This walk-through follows a small designed protein, a 74-residue minibinder, as it is changed step by step against one target. The target is a PD(D/E)XK endonuclease domain-containing protein, a member of a large family of nuclease-like folds named for a conserved motif of acidic residues and a lysine. Everything here is computed rather than measured: models generate the complexes, and each effect on binding is predicted from the modelled interface. Whether any of these designs binds in reality is unknown.

Target sequence: MSSSRGPVSSKRAGEDAEAAVLEAVDGLAYVPDDETEHVDARVESLVEPSSTLPFVGICLLESETPVEIKSSIPRLASGQRGRFYLRREQHELLRDGGGSYLFAVYEPRPGREPVAMKIVPATIVDGAVTSWRSGGTDRPACAQVSWSRIFDPSEVEP

Starting binder sequence: MRYHLHIFLLNGKLTISGIEVDPEDGSIEYSDHRTIAKDGAEVIVREILEERLKRLPPERRERLERQLDLFFAR

Backbone model:
Amino acid sequence: MSSSRGPVSSKRAGEDAEAAVLEAVDGLAYVPDDETEHVDARVESLVEPSSTLPFVGICLLESETPVEIKSSIPRLASGQRGRFYLRREQHELLRDGGGSYLFAVYEPRPGREPVAMKIVPATIVDGAVTSWRSGGTDRPACAQVSWSRIFDPSEVEP
Amino acid sequence: MRYHLHIFLLNGKLTISGIEVDPEDGSIEYSDHRTIAKDGAEVIVREILEERLKRLPPERRERLERQLDLFFAR
């Protein structure tokens, strides 16, 4: 669980993949949690492919683009492929704001190396979501999206 | 206009998405949004990027062009 929502400057986010992405990707800046900003990061300067990270694709993101970071592992204990957890309201705000997701698949252990990373416009992710599931009256709608809906298997699996 | 471009494989095909956002009112315009076979896409991608490449500092432009070369060589 990524439980850390505090400012990066005041509290280490632990060994969360989100914090690792924020440290590794030049041009992304952490956005403190508040009601008017429902994203993990925003582009401070141009974001483009890094030669040292396993990006699978090319992006060119100009400043102020909102970015949401989602992570998954390659395989669950069940043997099924890992999934990204999306919240509907957050997704809709990101989509309507011209934002993007940064999806990362990380090996859980040892070393926690990134396997594949891809930046995808939220508008395209609409097509990868088959349904939003209500968690009840007081629970926000969410979706679980297999990483295979975002990455081709050859980009993640040997 | 704030612009962002994405080029990646999705479901075995190349996805190209160019998005422009008006910084004054937040309106969004999509300049290109298509899915095509990777082998046929290079000319289209380079045409889409032409105006953006002109705006970049020479060092950054060269880096992006190398990444495009590598991407299409695979």

The binder settles on a mixed surface of the target. Its center is greasy, with I58, L60 and L61 on one side and I119, V120 and P121 on the other. I124 and I150, both in helices, add more hydrophobic surface. Around this lies a polar rim: E48, E62 and E64 carry negative charge, as do D152 and E155 at the far end, while S100 and T65 offer hydrogen bonds.

The binder's first strand, roughly residues 2 to 10, does much of the work. The backbones of L5 and I7 hydrogen-bond with those of the target's L60 and I58, and the backbone of L9 bonds to K118. The binder's second helix adds L68 and F71 against I58, and R63 forms a salt bridge with the target's E48.

Each trial below is made on the best design so far and compared with it.

## Trial 1: L10Y

L10 sits at the end of the binder's first strand, where its greasy side chain rests against the target's I150. The substitution puts a larger aromatic residue with a polar hydroxyl in its place.

The L10Y variant's predicted binding to the target underperforms the best design so far, so L10 stays. The model gives no dependable placement for Y10, so its contacts cannot explain the result. One possible reason is that the small hydrophobic contact with I150 has little use for a bulkier, more polar side chain.

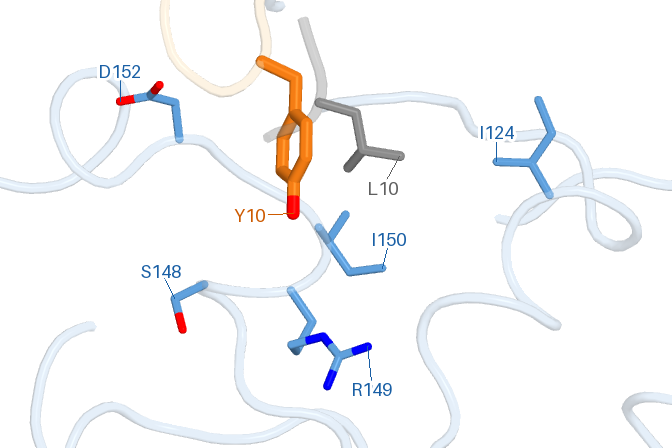
Close-up of L10Y, with the old side chain in gray, the new one in orange and target residues including I150 and D152 in blue. Only one of the repeated predictions is pictured each time, with dashes for its possible hydrogen bonds; the description keeps to bonds found in a majority of the models.

## Trial 2: H6E

H6 lies mid-strand. Its side chain hydrogen-bonds to the target's S100 and to the backbone of I119, and it also rests against I119 and P121. The substitution replaces it with a negatively charged glutamate.

H6E is evaluated for its effect on binding to the target, and the predicted call is unfavorable. H6 is kept. E6 has no reliable modelled position, so no new contacts can be read. A likely factor is charge: a carboxylate is poorly suited to a neighborhood that includes hydrophobic I119 and P121.

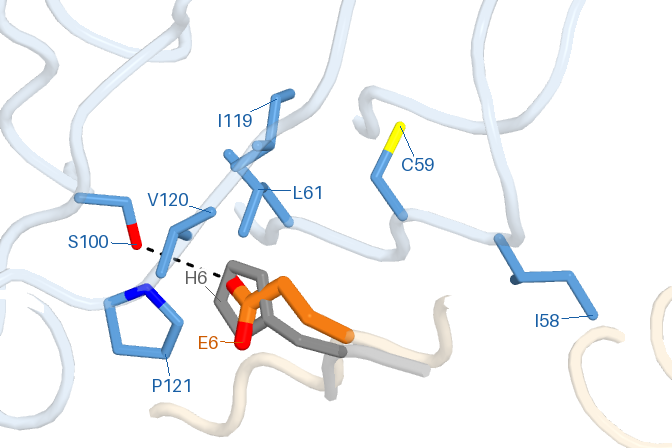
Close-up of H6E, with the target's S100, I119 and P121 among the residues drawn.

## Trial 3: H6Y and Y30N

The same position changes again, this time to tyrosine, so H6's contacts with S100, I119 and P121 are at stake once more. A second substitution, Y30N, falls in the binder's third strand, where Y30 has no steady contact with the target.

Relative to the best design so far, the pair seems to favor complex formation with the target, according to the prediction. Both substitutions are carried forward.

Y6 keeps a hydrogen bond to S100 and now lies against L61, I119, V120 and P121 as well. N30, like Y30, touches nothing steadily. Elsewhere, R2 gains a bond to the backbone of S63 and H33 gains one to T123, while H4 loses its contacts with G98. The broad aromatic ring of Y6 plausibly helps by covering more greasy surface, but the two substitutions came together, so their shares cannot be separated.

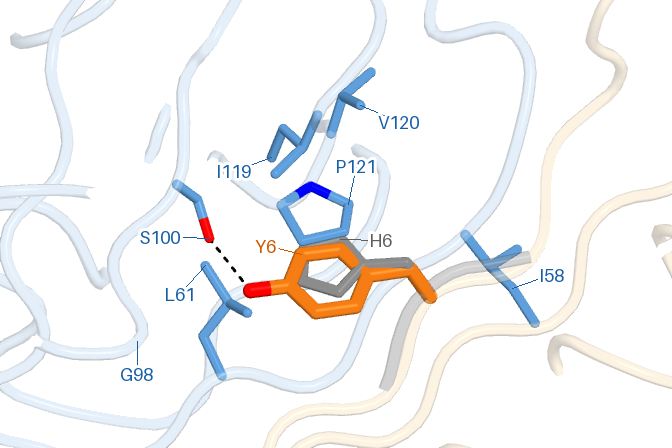
Close-up of H6Y, with the target's L61, S100, I119, V120 and P121 among the residues drawn.

## Trial 4: L5A

L5 pairs with the target's L60, backbone to backbone. The substitution trims its side chain down to a single methyl group.

L5A in the binder is expected to lower affinity for the target, and by a large margin. L5 stays. A5 has no trustworthy modelled position, and the contact recorded for L5 was made by backbone, which alanine also has. The contacts therefore leave the drop unexplained, though the loss of hydrophobic bulk may contribute.

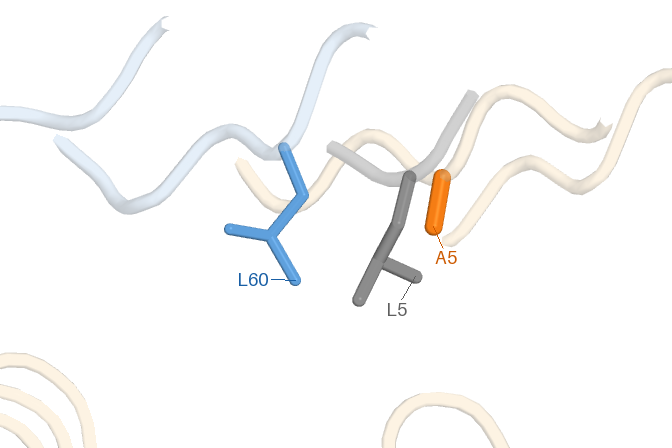
Close-up of L5A beside the target's L60.

## Trial 5: L5Y

Here the same leucine, still paired through its backbone with L60, is replaced by something much larger: tyrosine.

The L5Y variant is predicted to fall far below the best design so far, and L5 is kept again. As with alanine, the model does not settle on a position for the new residue. Taken with the previous trial, this suggests that the site is sensitive to size in both directions, with leucine nearer to what fits.

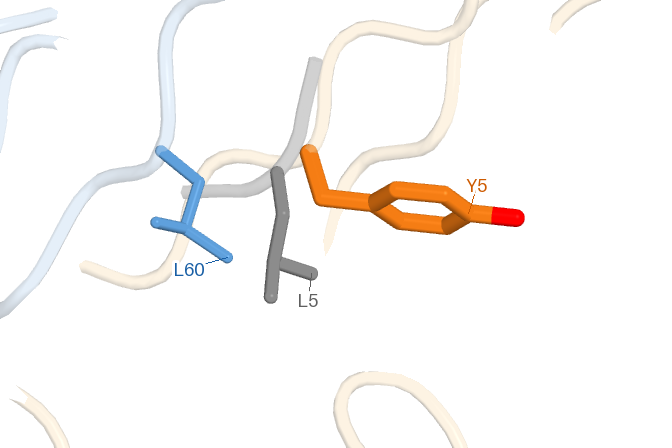
Close-up of L5Y beside the target's L60.

## Trial 6: L9R

L9's backbone hydrogen-bonds to the target's K118, while its side chain lies against E155. The substitution exchanges this greasy residue for a long, positively charged one.

L9R is evaluated for its effect on binding, and the predicted call is favorable. R9 joins the best design so far.

The backbone bond to K118 survives. No steady side-chain contact is modelled for R9, not even with E155, so the gain is not plainly accounted for. Still, D152 and E155 are both acidic, and a positive charge nearby should suit them better than leucine does. Small contacts also appear elsewhere, including S17 against P121 and L64 against P49.

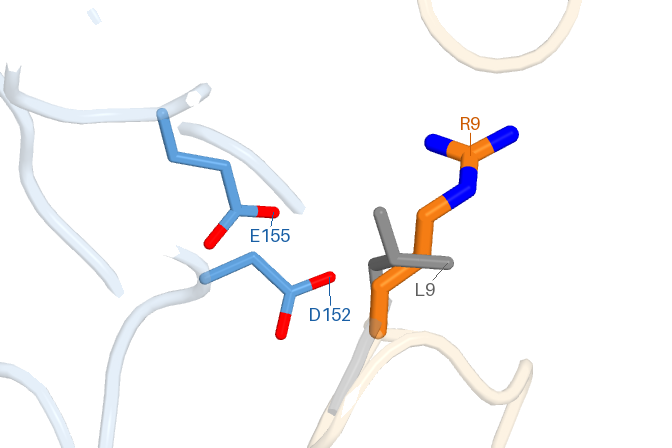
Close-up of L9R, with the target's acidic D152 and E155.

## Trial 7: M1L and F71V

This trial alters both ends of the binder. M1 makes only marginal contact with the target's E62. F71, in the second helix, rests against G57. The first becomes leucine, the second the much smaller valine.

Relative to the best design so far, the pair seems to disfavor complex formation strongly, as predicted, and neither substitution is kept.

L1 has no steady contact, and V71 now meets I58 instead of G57. H4 shifts its side-chain bond from the backbone of E62 to that of G98, and S17 loses P121. Losing the large aromatic ring of F71 may matter, but the trial does not separate it from the change at M1.

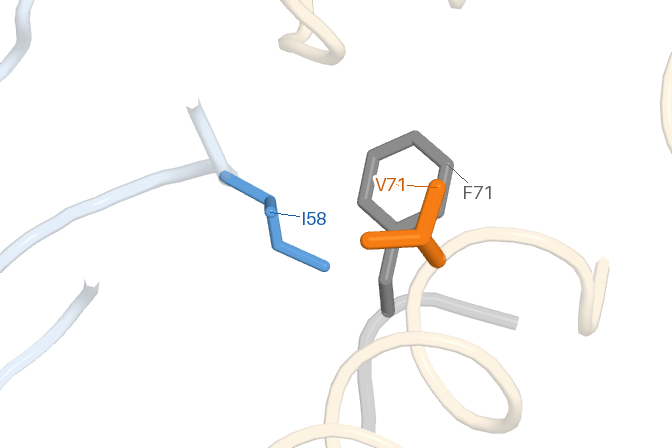
Close-up of F71V near the target's I58, with the old binder laid onto the new pose.

## Trial 8: R60M

R60, in the second helix, has a salt bridge with the target's E48, a side-chain hydrogen bond to the backbone of L46, and packing against L46. Methionine is also long, but uncharged.

R60M in the binder is expected to lower affinity for the target, so R60 remains. M60 keeps only the packing against L46. The likely reason is direct: methionine cannot replace the charge that pairs with E48, nor the hydrogen bond.

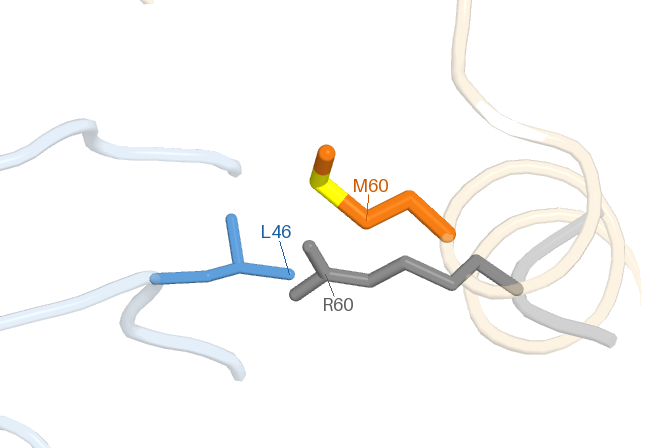
Close-up of R60M near the target's L46, with the old binder laid onto the new pose.

## Trial 9: I7V

I7 pairs backbone to backbone with the target's I58 and also covers it with its side chain. Valine has the same branched shape but is one carbon smaller.

The I7V variant's predicted binding underperforms the best design so far, and I7 stays. V7 keeps both kinds of contact with I58; the only listed loss is S17's contact with P121. The slightly smaller hydrophobic side chain may fill the space beside I58 less well, but the contacts alone do not settle it.

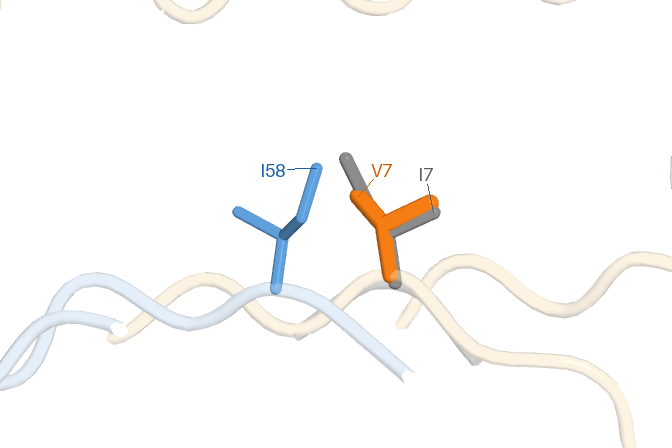
Close-up of I7V beside the target's I58.

## Trial 10: R9D

This trial returns to position 9, where R9's backbone bonds to K118 and its side chain sits in the region of D152 and E155. The substitution reverses the charge from positive to negative.

R9D is evaluated for its effect on binding to the target, and the predicted call is strongly unfavorable. R9 is retained. The backbone bond to K118 persists, but D9 now places a negative charge close to E155, which is also negative. Repulsion between like charges is a reasonable explanation.

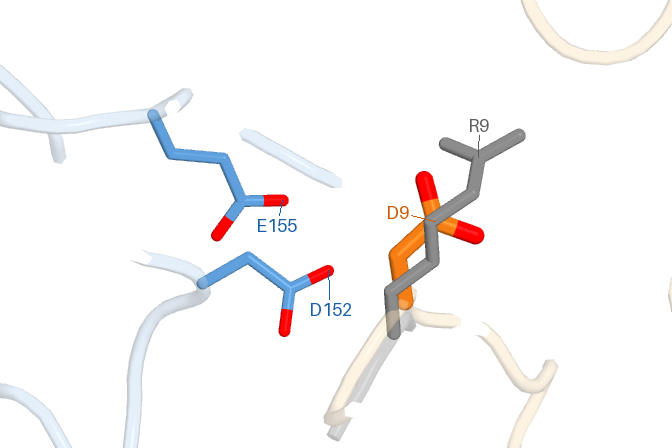
Close-up of R9D, with the target's D152 and E155.

## Trial 11: R9Q

R9 is tested again, with the same backbone bond to K118 at the outset. Glutamine is polar but carries no charge.

Relative to the best design so far, R9Q seems to disfavor complex formation strongly, by prediction, so R9 stays. This happens even though Q9 gains a hydrogen bond to D152, packs against it, and keeps the backbone bond to K118. Added contacts evidently do not guarantee a better prediction. Loss of the positive charge near two acidic residues is the simplest inference.

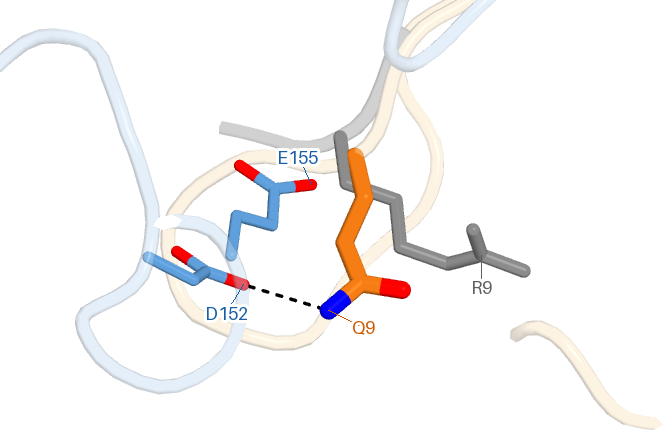
Close-up of R9Q, with the target's D152 and E155.

## Trial 12: I28Q

I28 sits in a binder loop and rests against the target's G98. The substitution swaps its greasy side chain for a polar one.

I28Q in the binder is expected to lower affinity for the target, and I28 is kept. Q28 still touches G98 and even gains a hydrogen bond to the backbone of R95. The new bond may not repay the loss of a hydrophobic side chain, though the contacts do not show this directly.

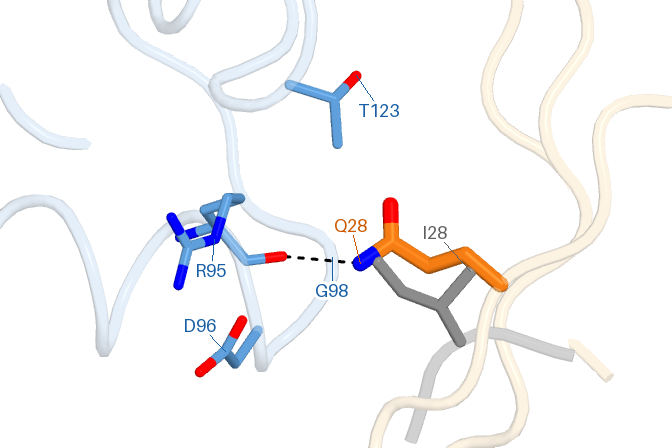
Close-up of I28Q, with the target's R95, D96 and G98 among the residues drawn.

## Trial 13: L56F

L56, in another binder loop, makes only a glancing contact with the target's L46. Phenylalanine is larger and aromatic.

The L56F variant is predicted to bind less well than the best design so far, so L56 remains. F56 reaches L60 and packs against it, and F71 gains contact with I58. Nothing in these contacts explains the decline; the extra bulk may carry a cost that they do not show.

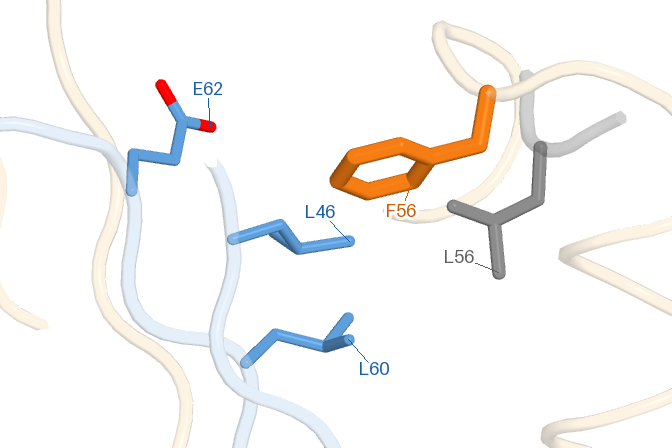
Close-up of L56F, with the target's L46, L60 and E62.

## Trial 14: Y3R

Y3, near the start of the first strand, has slight contact with the target's L60 and E62. Arginine replaces the aromatic ring with a flexible positive charge.

Y3R is evaluated for its effect on binding to the target, and the predicted call is neutral. The best design so far keeps Y3. R3 makes the same slight contacts with L60 and E62, which fits the lack of change: neither side chain seems heavily used here.

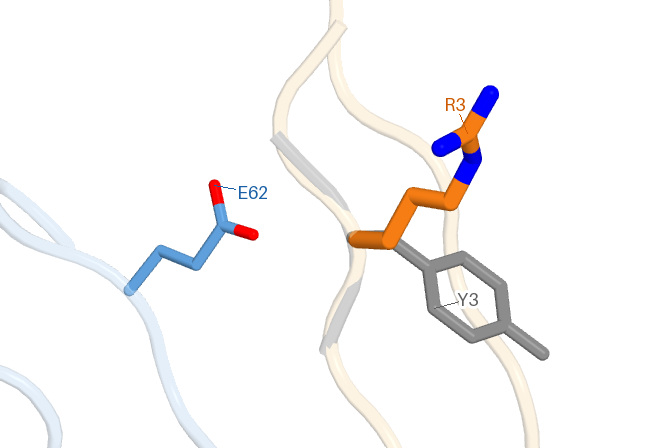
Close-up of Y3R near the target's E62.

## Trial 15: H4N

H4 is well engaged. Its side chain hydrogen-bonds to T65 and to the backbone of E62, and it packs against L61, E62 and T65. Asparagine is smaller but still polar.

Relative to the best design so far, H4N seems to favor complex formation with the target, again as a prediction, and N4 is carried forward. It keeps both hydrogen bonds and the contact with L61, giving up packing against E62 and T65. A compact polar side chain may be enough for this spot, with the ring adding little.

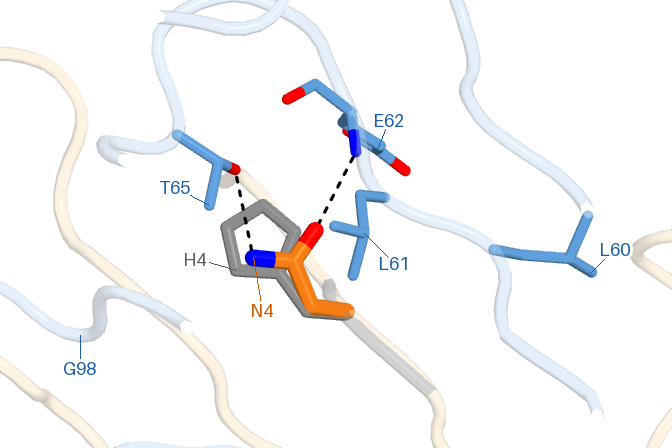
Close-up of H4N, with the target's L61, E62 and T65 among the residues drawn.

## Trial 16: L68F

L68, in the second helix, covers the target's I58. The substitution keeps the position hydrophobic but adds an aromatic ring.

L68F in the binder is expected to lower affinity for the target, so L68 stays. F68 still packs against I58, and L5 gains contact with L60, while R74 loses V56. The greasy character is unchanged, so the larger size is the likelier problem, though the contacts offer only weak support.

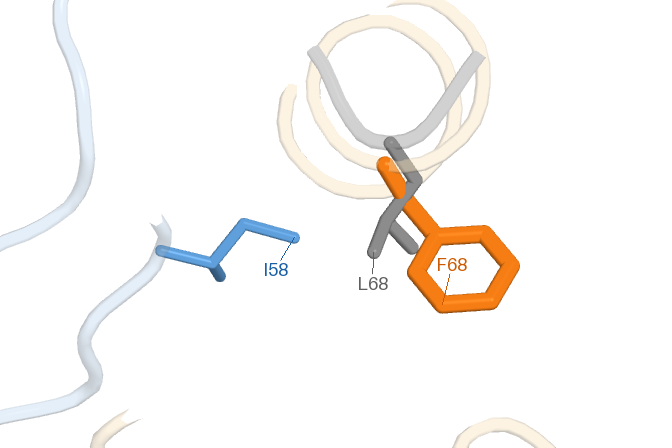
Close-up of L68F beside the target's I58.

## Trial 17: L5V and H33E

L5, still paired through its backbone with L60, becomes the smaller valine. At the same time H33, which hydrogen-bonds to the target's T123 and packs against I124, becomes glutamate.

The double variant's predicted binding underperforms the best design so far, and both original residues are kept. V5 retains the backbone pairing. E33 still touches I124 but loses the bond to T123, a plausible contributor. L64 also loses I58. The trial cannot say which substitution does the harm.

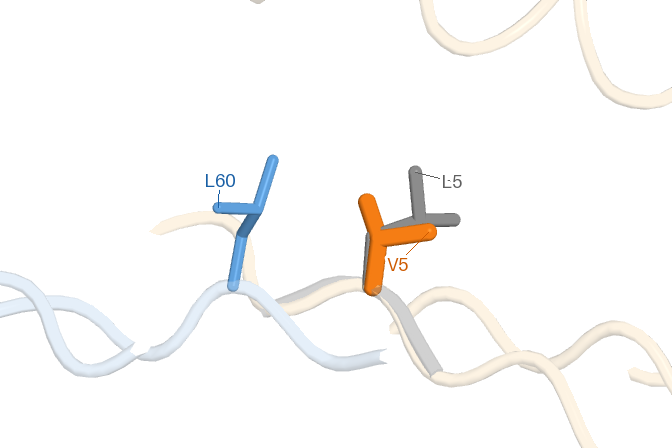
Close-up of L5V beside the target's L60.

## Trial 18: Y3F and H33E

H33E appears again, putting the same contacts with T123 and I124 at stake, now alongside Y3F. Y3 has only slight contact with L60 and E62, and phenylalanine removes its hydroxyl.

The pair is evaluated for its effect on binding to the target, and the predicted call is unfavorable. Y3 and H33 remain. F3 gains a backbone hydrogen bond to E62, while E33 again keeps I124 and loses T123. That lost bond may weigh against the pair, but the two effects remain entangled.

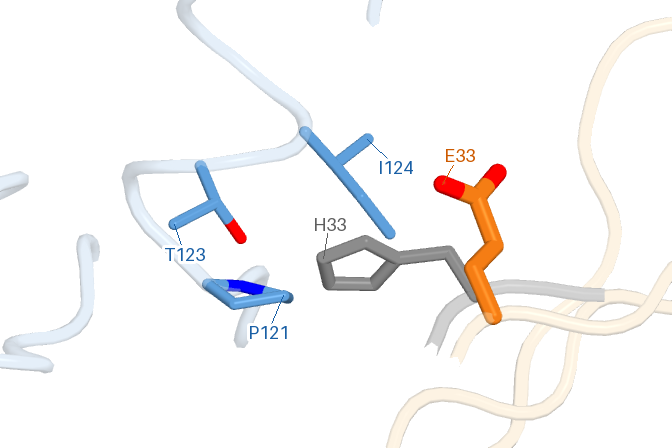
Close-up of H33E, with the target's P121, T123 and I124.

## The final design

The overall best is the design that emerged from trial 15. It differs from the start by H4N, H6Y, L9R and Y30N, and its binding is predicted to be far better than the starting design's.

Final binder sequence: MRYNLYIFRLNGKLTISGIEVDPEDGSIENSDHRTIAKDGAEVIVREILEERLKRLPPERRERLERQLDLFFAR

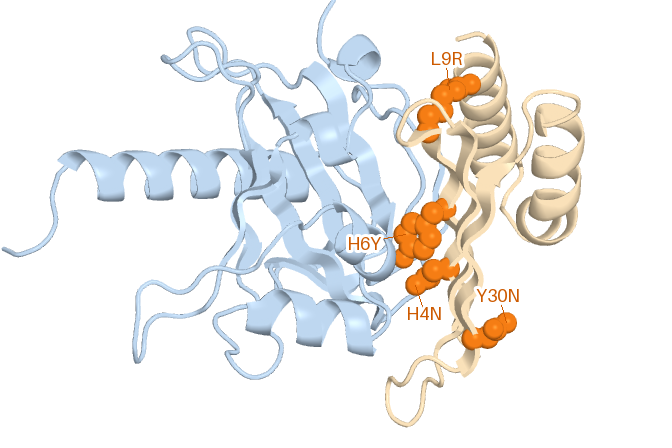
The whole final complex, with the target in pale blue, the binder in pale orange and the side chains that differ from the start shown as orange spheres.

## What this target wants from a binder

The predictions favor a first strand that pairs with the target's I58 and L60 and carries side chains of well-judged size. At position 5, leucine is preferred to alanine or tyrosine; valine also fares worse, but only alongside H33E. Position 7 favors isoleucine over valine, and position 10 leucine over tyrosine.

Position 6 appears to suit a broad aromatic residue that can also hydrogen-bond to S100. Tyrosine does well there, though it arrived with Y30N, while glutamate does poorly. Position 4 favors a compact polar residue that reaches T65 and the backbone of E62. Position 3 is more tolerant, at least of arginine.

Charge matters at the rim. Near D152 and E155, position 9 favors arginine over leucine, glutamine and especially the like-charged aspartate. Near E48, R60 is worth keeping.

In the second helix, L68 is favored over phenylalanine; F71 is probably useful, but its only test was shared with M1L. In the loops, I28 and L56 are best left alone. H33 looks preferable to glutamate, though that change was never tried by itself.

What to avoid, then, is negative charge at positions 6 and 9, extra bulk where leucine already fits, and the assumption that one more contact always means tighter predicted binding.